Designing a minibinder for ribosomal protein bL21

The target is large ribosomal subunit protein bL21 from Leptospirillum ferrooxidans.

Target sequence: MAGFAVVRTGGKMYRVTPGQILVVEKIEGEGEVLLQEVLMVSDETGTVFAQGEKSIGVSVRAKILSQERDQKIIVFKKKKRKNYRRKQGHRQSVSRIRIEEIIRGA

Starting binder sequence: NFGAPMSEENIELLRDLIESVVEILEGKSPKIIIIKVIQMAKFLLYKFSGKAVVDVIEEFIEKNKDKKGSKFYKILRLLYTVVIRLINQ

In silico complex, binder last:
Amino acid sequence: MAGFAVVRTGGKMYRVTPGQILVVEKIEGEGEVLLQEVLMVSDETGTVFAQGEKSIGVSVRAKILSQERDQKIIVFKKKKRKNYRRKQGHRQSVSRIRIEEIIRGA
Amino acid sequence: NFGAPMSEENIELLRDLIESVVEILEGKSPKIIIIKVIQMAKFLLYKFSGKAVVDVIEEFIEKNKDKKGSKFYKILRLLYTVVIRLINQ
Repeated sequence: MAGFAVVRTGGKMYRVTPGQILVVEKIEGEGEVLLQEVLMVSDETGTVFAQGEKSIGVSVRAKILSQERDQKIIVFKKKKRKNYRRKQGHRQSVSRIRIEEIIRGA
Repeated sequence: NFGAPMSEENIELLRDLIESVVEILEGKSPKIIIIKVIQMAKFLLYKFSGKAVVDVIEEFIEKNKDKKGSKFYKILRLLYTVVIRLINQ
């Protein structure tokens, strides 16, 4: 089944395909999770885009593989000065997930 | 928010989306291509800044200008036309 979906979780958007492993903003829980904010899906049966905030009747089933803390690395560009008042080394809580299935008709 | 810069992650997603959808549309009939390009243009302008959408499409058009006969390029040009029309309405 060739195709992909775009999901939004934790305020970020991700392009996902079945079988893919990716790191996302922390999702609470363990085991399987259903990602319901699906913005679009495209495969051989068709391409569907969300309009506004409405669901397009597509969900993504995923499995949480681990709950992790990722270290945020602040990289200073050699060519430009940057003034940030943010704390360095602030860790982001993330979840490593595997995409199991893109479900139409949810 | 019109004034907020898009994150680099969102720009990469936009590139991936445009490339992936245009590649899929290469296999479709002209009628389906037109319908989906209009839908795609509206979606992109709703989810991303108009400037970012135009910039990425122009980047793809320039990258592929040696292949103006390709269906990929023709779909890019159609998408560009529709995006510009929607911005200027």

Every structure here, and every gain, loss or lack of change, is a computed estimate rather than a measurement.

In the binder's first helix, L13 rests on target M13, and I24 on target F4 and S42. How would you characterise the impact of L13I and I24M on the bound state?

It is predicted to be destabilised, so the starting binder remains the working design. The variant has no reliable pose from which to read contacts. Both edits keep a greasy side chain but change its shape, so shape may matter at either site.

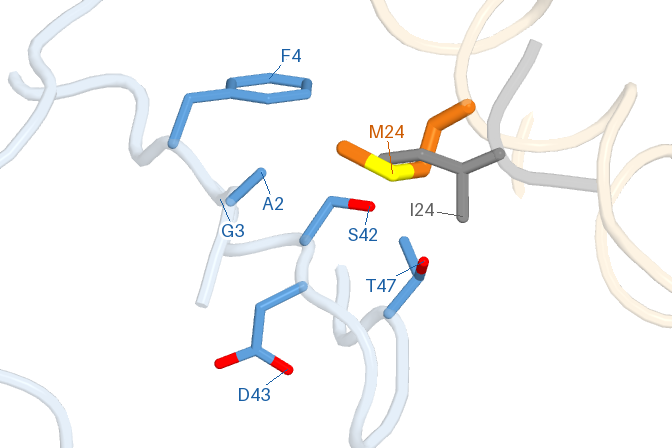
Binder edit I24M near target F4, S42 and T47, with the old side chain gray, the new one orange and target residues blue. The close-ups each come from a single predicted structure, whose polar contacts are dashed; only those that persist from model to model count as bonds in the text.

Binder F43, in the second helix, lies against target L39, M40 and F49, while loop residue F48 meets target M13. I hope you don't mind my asking, but do F43W and F48Y reduce how well the binder holds on?

Yes, the predicted hold is reduced, and the edits are dropped. The binder's placement becomes uncertain. A larger ring or an added hydroxyl may fit these nonpolar surfaces poorly.

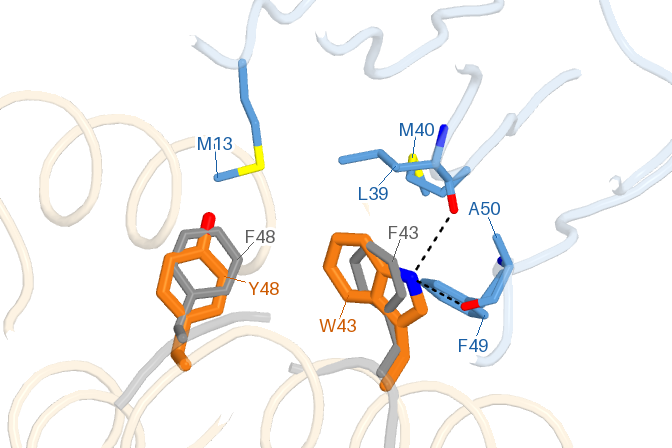
Binder edits F43W and F48Y with target M13, L39, M40 and F49.

In the first helix, binder E9 forms a salt bridge with target K12, and S20 touches target F4 and hydrogen-bonds to target R15. Suppose E9K and S20A were introduced. What would happen to binding?

It would probably weaken, so neither is kept. No dependable pose emerges, but lysine would bring a positive charge toward K12, and alanine lacks the hydroxyl that could bond to R15.

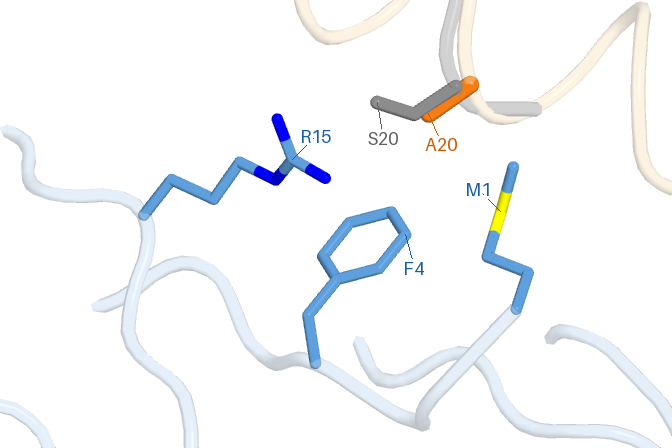
Binder edit S20A beside target F4 and R15.

Binder K36, in the second helix, leans on target T47 and hydrogen-bonds to its backbone. What is the impact on the bound state of K36A together with F43K, which replaces the ring against target L39, M40 and F49?

The modelled complex is destabilised, and the pair is discarded. Its geometry is unresolved. Alanine probably cannot reach T47, and lysine would put a charge on a greasy patch.

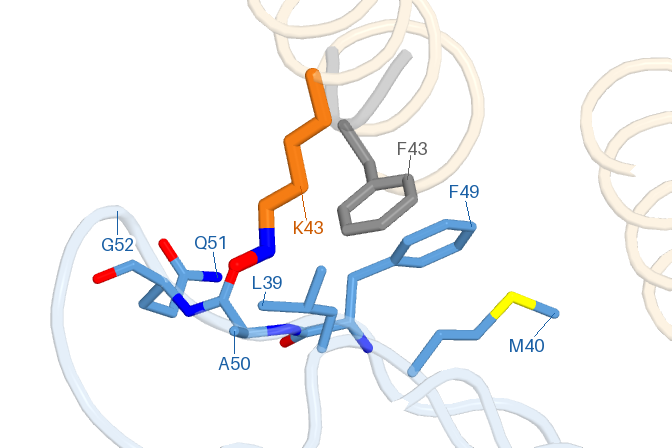
Binder edit F43K with target L39, M40 and F49.

Do E9L and S20I, replacing the binder's polar partners for target K12 and R15, loosen its hold?

Yes, a looser hold is predicted, and the working design stays as it is. With no trustworthy pose, the reason is an inference: neither hydrocarbon side chain can pair with a positively charged neighbour.

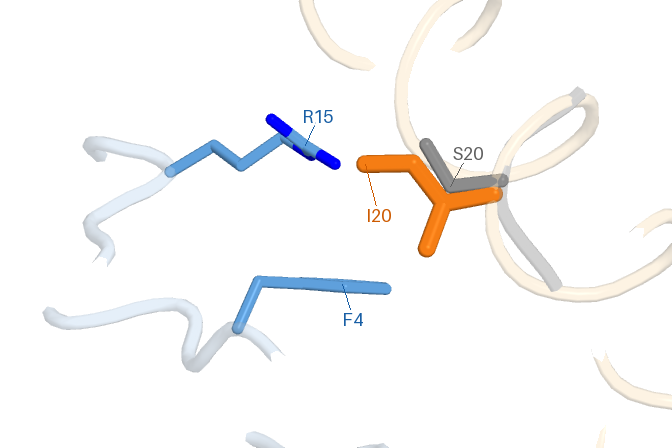
Binder edit S20I near target F4 and R15, with the variant laid onto the earlier design's pose.

Suppose the binder took I24R, where it touches target F4 and S42, and F43Q, where it covers target L39, M40 and F49. What would happen to binding?

It would be expected to weaken, and the edits are set aside. The variant finds no convincing position on the target. Both edits put polar groups where hydrophobic side chains sat, which plausibly costs packing.

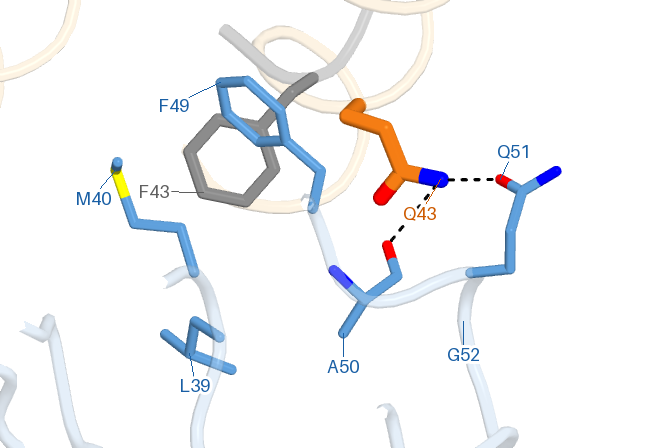
Binder edit F43Q beside target L39, M40 and F49.

Binder Q39 and F43, a helical turn apart, share target F49, and F43 also reaches target L39 and M40. How do Q39R and F43I affect the bound state?

They are computed to destabilise it and are not retained. The new contacts cannot be established. Isoleucine is hydrophobic but may not replace a broad, flat ring, though the arginine could equally be responsible.

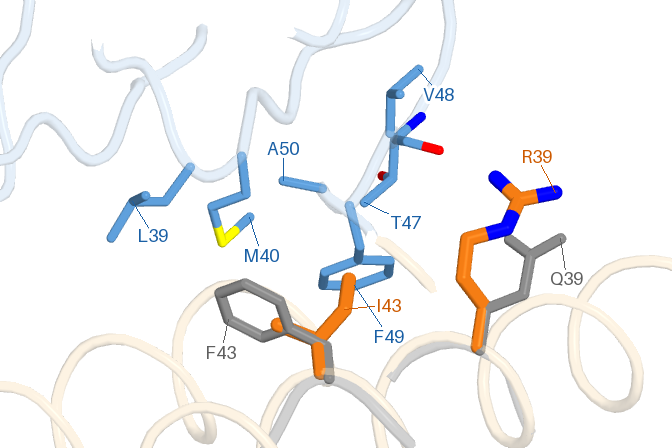
Binder edits Q39R and F43I near target L39, M40 and F49, with the variant laid onto the earlier design's pose.

Binder Y46, late in the second helix, lies over target G52, and nearby F48 meets target M13. Might I ask whether Y46Q and F48N reduce the hold?

They do in the prediction, so both rings stay. No clear binding arrangement is found. Smaller polar amides would probably cover the glycine and methionine less well.

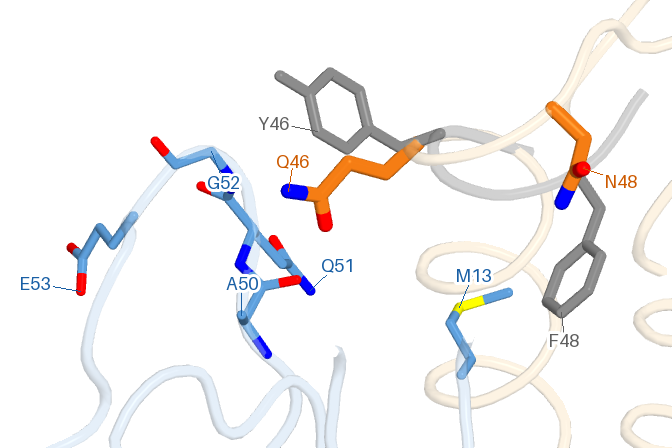
Binder edits Y46Q and F48N with target M13 and G52.

Binder S20 touches target F4 and hydrogen-bonds to target R15, while binder M40, in the second helix, rests on target F49. What would happen to binding with S20D and M40F?

It would likely improve, and this variant becomes the working design. D20 keeps the F4 contact and forms a salt bridge with R15, while F40 stays on F49. Binder I24 loses its contact with target S42. Charge pairing and ring-to-ring packing are both plausible gains, but the trial cannot separate them.

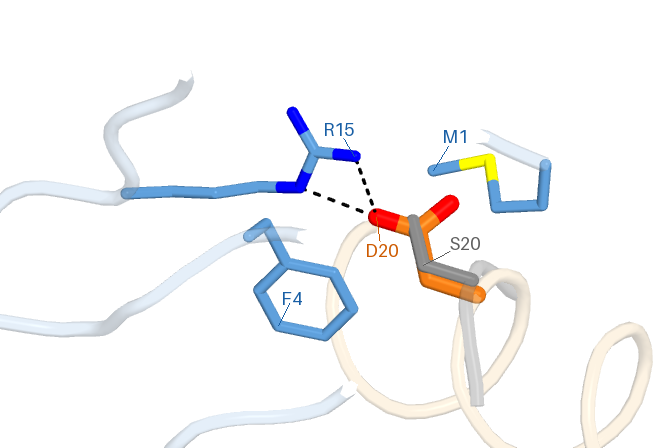
Binder edit S20D beside target F4 and R15.

In the first helix, binder D16 just grazes target R15, and I24 now rests on target F4. How would you characterise the impact of D16E and I24V?

The bound state is predicted to be stabilised, and both edits are carried forward. E16 still only grazes R15, while V24 leaves F4 and brushes target S42 and T47. These contacts do not explain the gain, although glutamate generally suits a helix better than aspartate.

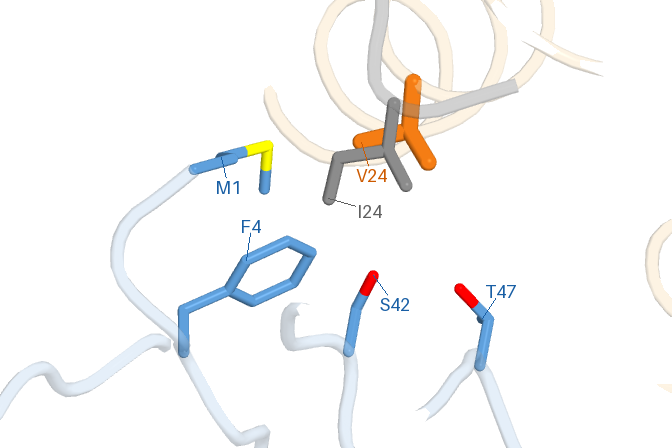
Binder edit I24V among target F4, S42 and T47.

Binder G3, in a loop, has no lasting target contact. K47, in the second helix, touches target L39, hydrogen-bonds to the backbone of target G52 and sits near the like charge of target R8. Do G3D and K47Y reduce the hold?

No, the predicted hold becomes much firmer, and both join the working design. Y47 keeps the L39 contact and the G52 bond, and adds packing against target M13. Extra packing and relief from repulsion by R8 are the likely reasons. D3 makes no lasting contact, but a contribution from it cannot be excluded.

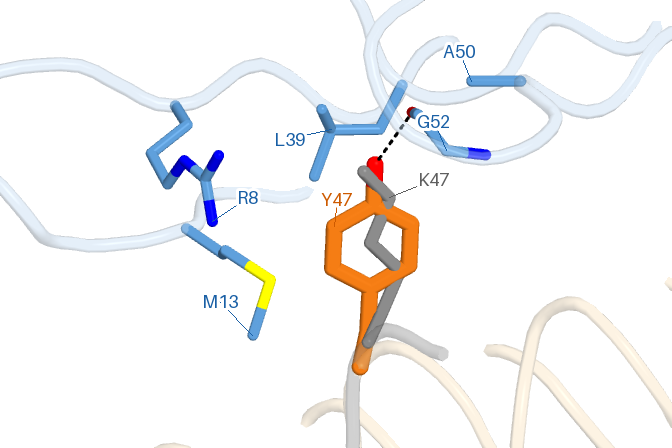
Binder edit K47Y with target R8, M13, L39 and G52.

Binder K68, in a loop, and R77, in the fourth helix, make no consistent contact with the target. Suppose K68E and R77E were introduced. What would happen?

Probably little change in binding, and the edits are left out. Neither glutamate engages the target, which may be why reversing these charges matters so little.

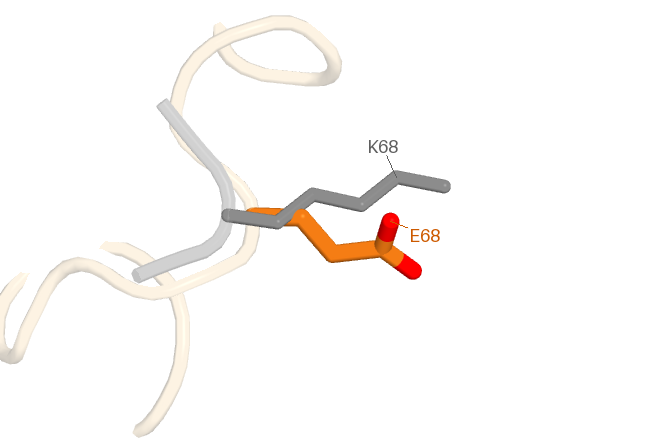
Binder edit K68E, with no target residue close enough to draw.

Neither binder K42, in the second helix, nor R85, in the fourth, touches the target steadily. What is the impact of K42R and R85K on the bound state?

It is essentially unaltered in the model, and the working design stands. R42 brushes target Q51, and K85 gains no partner. Both swaps preserve charge, and so faint a contact probably adds little.

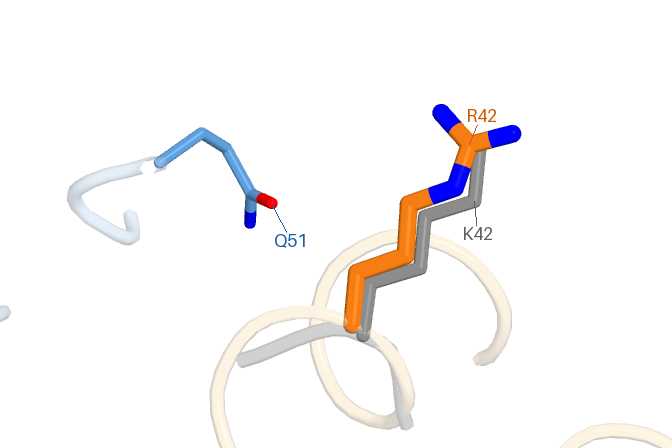
Binder edit K42R near target Q51.

Binder G27, ending the first helix, and I61, in the third, also lack regular target contacts. Do G27S and I61L weaken the hold?

No, the computed hold is about the same, and they are not adopted. Neither new residue engages the target. Binder L17 picks up a contact with target F4, apparently too minor to matter.

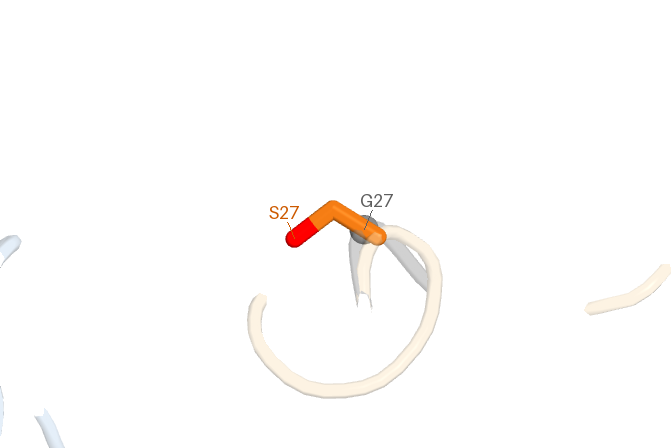
Binder edit G27S, with no target residue within drawing range.

Binder F43 still covers target L39, M40 and F49, and Y46 lies over target G52. Suppose they underwent F43V and Y46S. What would happen to binding?

It would probably weaken greatly, and the pair is rejected. The binder can no longer be placed with confidence. Exchanging both rings for small side chains likely strips much of the second helix's packing surface.

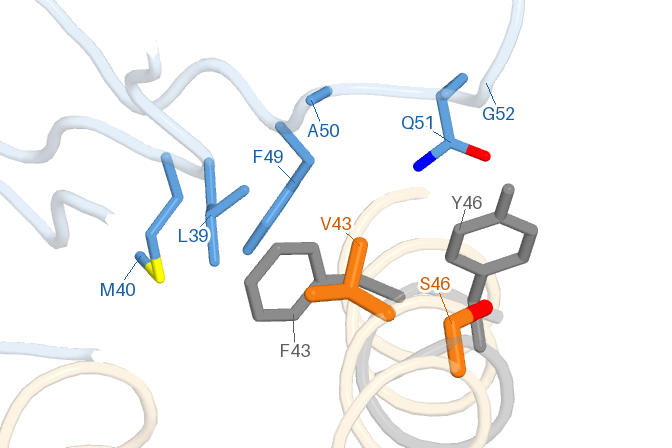
Binder edits F43V and Y46S with target L39, M40, F49 and G52.

In the first helix, binder L13 now rests against target M13 and R15, and L17 against target V6. How would you characterise the impact of L13V and L17F?

The bound state is predicted to be strongly destabilised, so both leucines stay. No credible pose remains. Valine, like the isoleucine tried earlier, branches near the backbone and may suit this helix poorly, while phenylalanine may crowd V6.

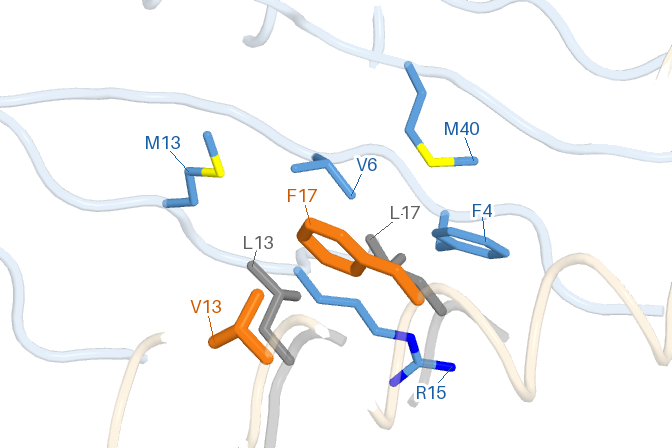
Binder edits L13V and L17F near target V6, M13 and R15.

The best design overall carries G3D, D16E, S20D, I24V, M40F and K47Y. It has a confidently modelled interface and is predicted to bind far better than the starting binder.

Final binder sequence: NFDAPMSEENIELLRELIEDVVEVLEGKSPKIIIIKVIQFAKFLLYYFSGKAVVDVIEEFIEKNKDKKGSKFYKILRLLYTVVIRLINQ

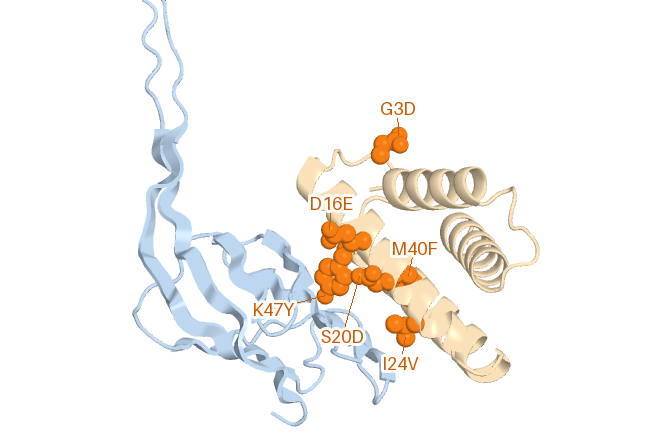
The final complex, with the target pale blue, the binder pale orange and side chains that differ from the start as orange spheres.

What does this target want from a binder?

The predictions favor two helices laid against its largely hydrophobic strands. On the first, they favor leucines at 13 and 17, against target M13 and V6, and acidic E16 and D20 beside target R15, with D20 forming the salt bridge and touching target F4. Position 24 does best in the design with a compact valine.

On the second helix and following loop, they favor aromatic side chains: F40 on target F49, F43 across target L39, M40 and F49, Y46 over target G52, Y47 on target M13 and L39, and F48 on target M13. Binder V21 and Q39 add packing on target F49, while K36 and Y47 hydrogen-bond to the target backbone at T47 and G52.

The predictions argue against replacing F43, shrinking the rings at 46 and 48, reshaping the leucines, placing a nonpolar residue at 20, or holding a positive charge near target R8. Swaps at positions without steady contacts make little difference when tried by themselves. Because every trial pairs its edits, each single-position preference remains an inference.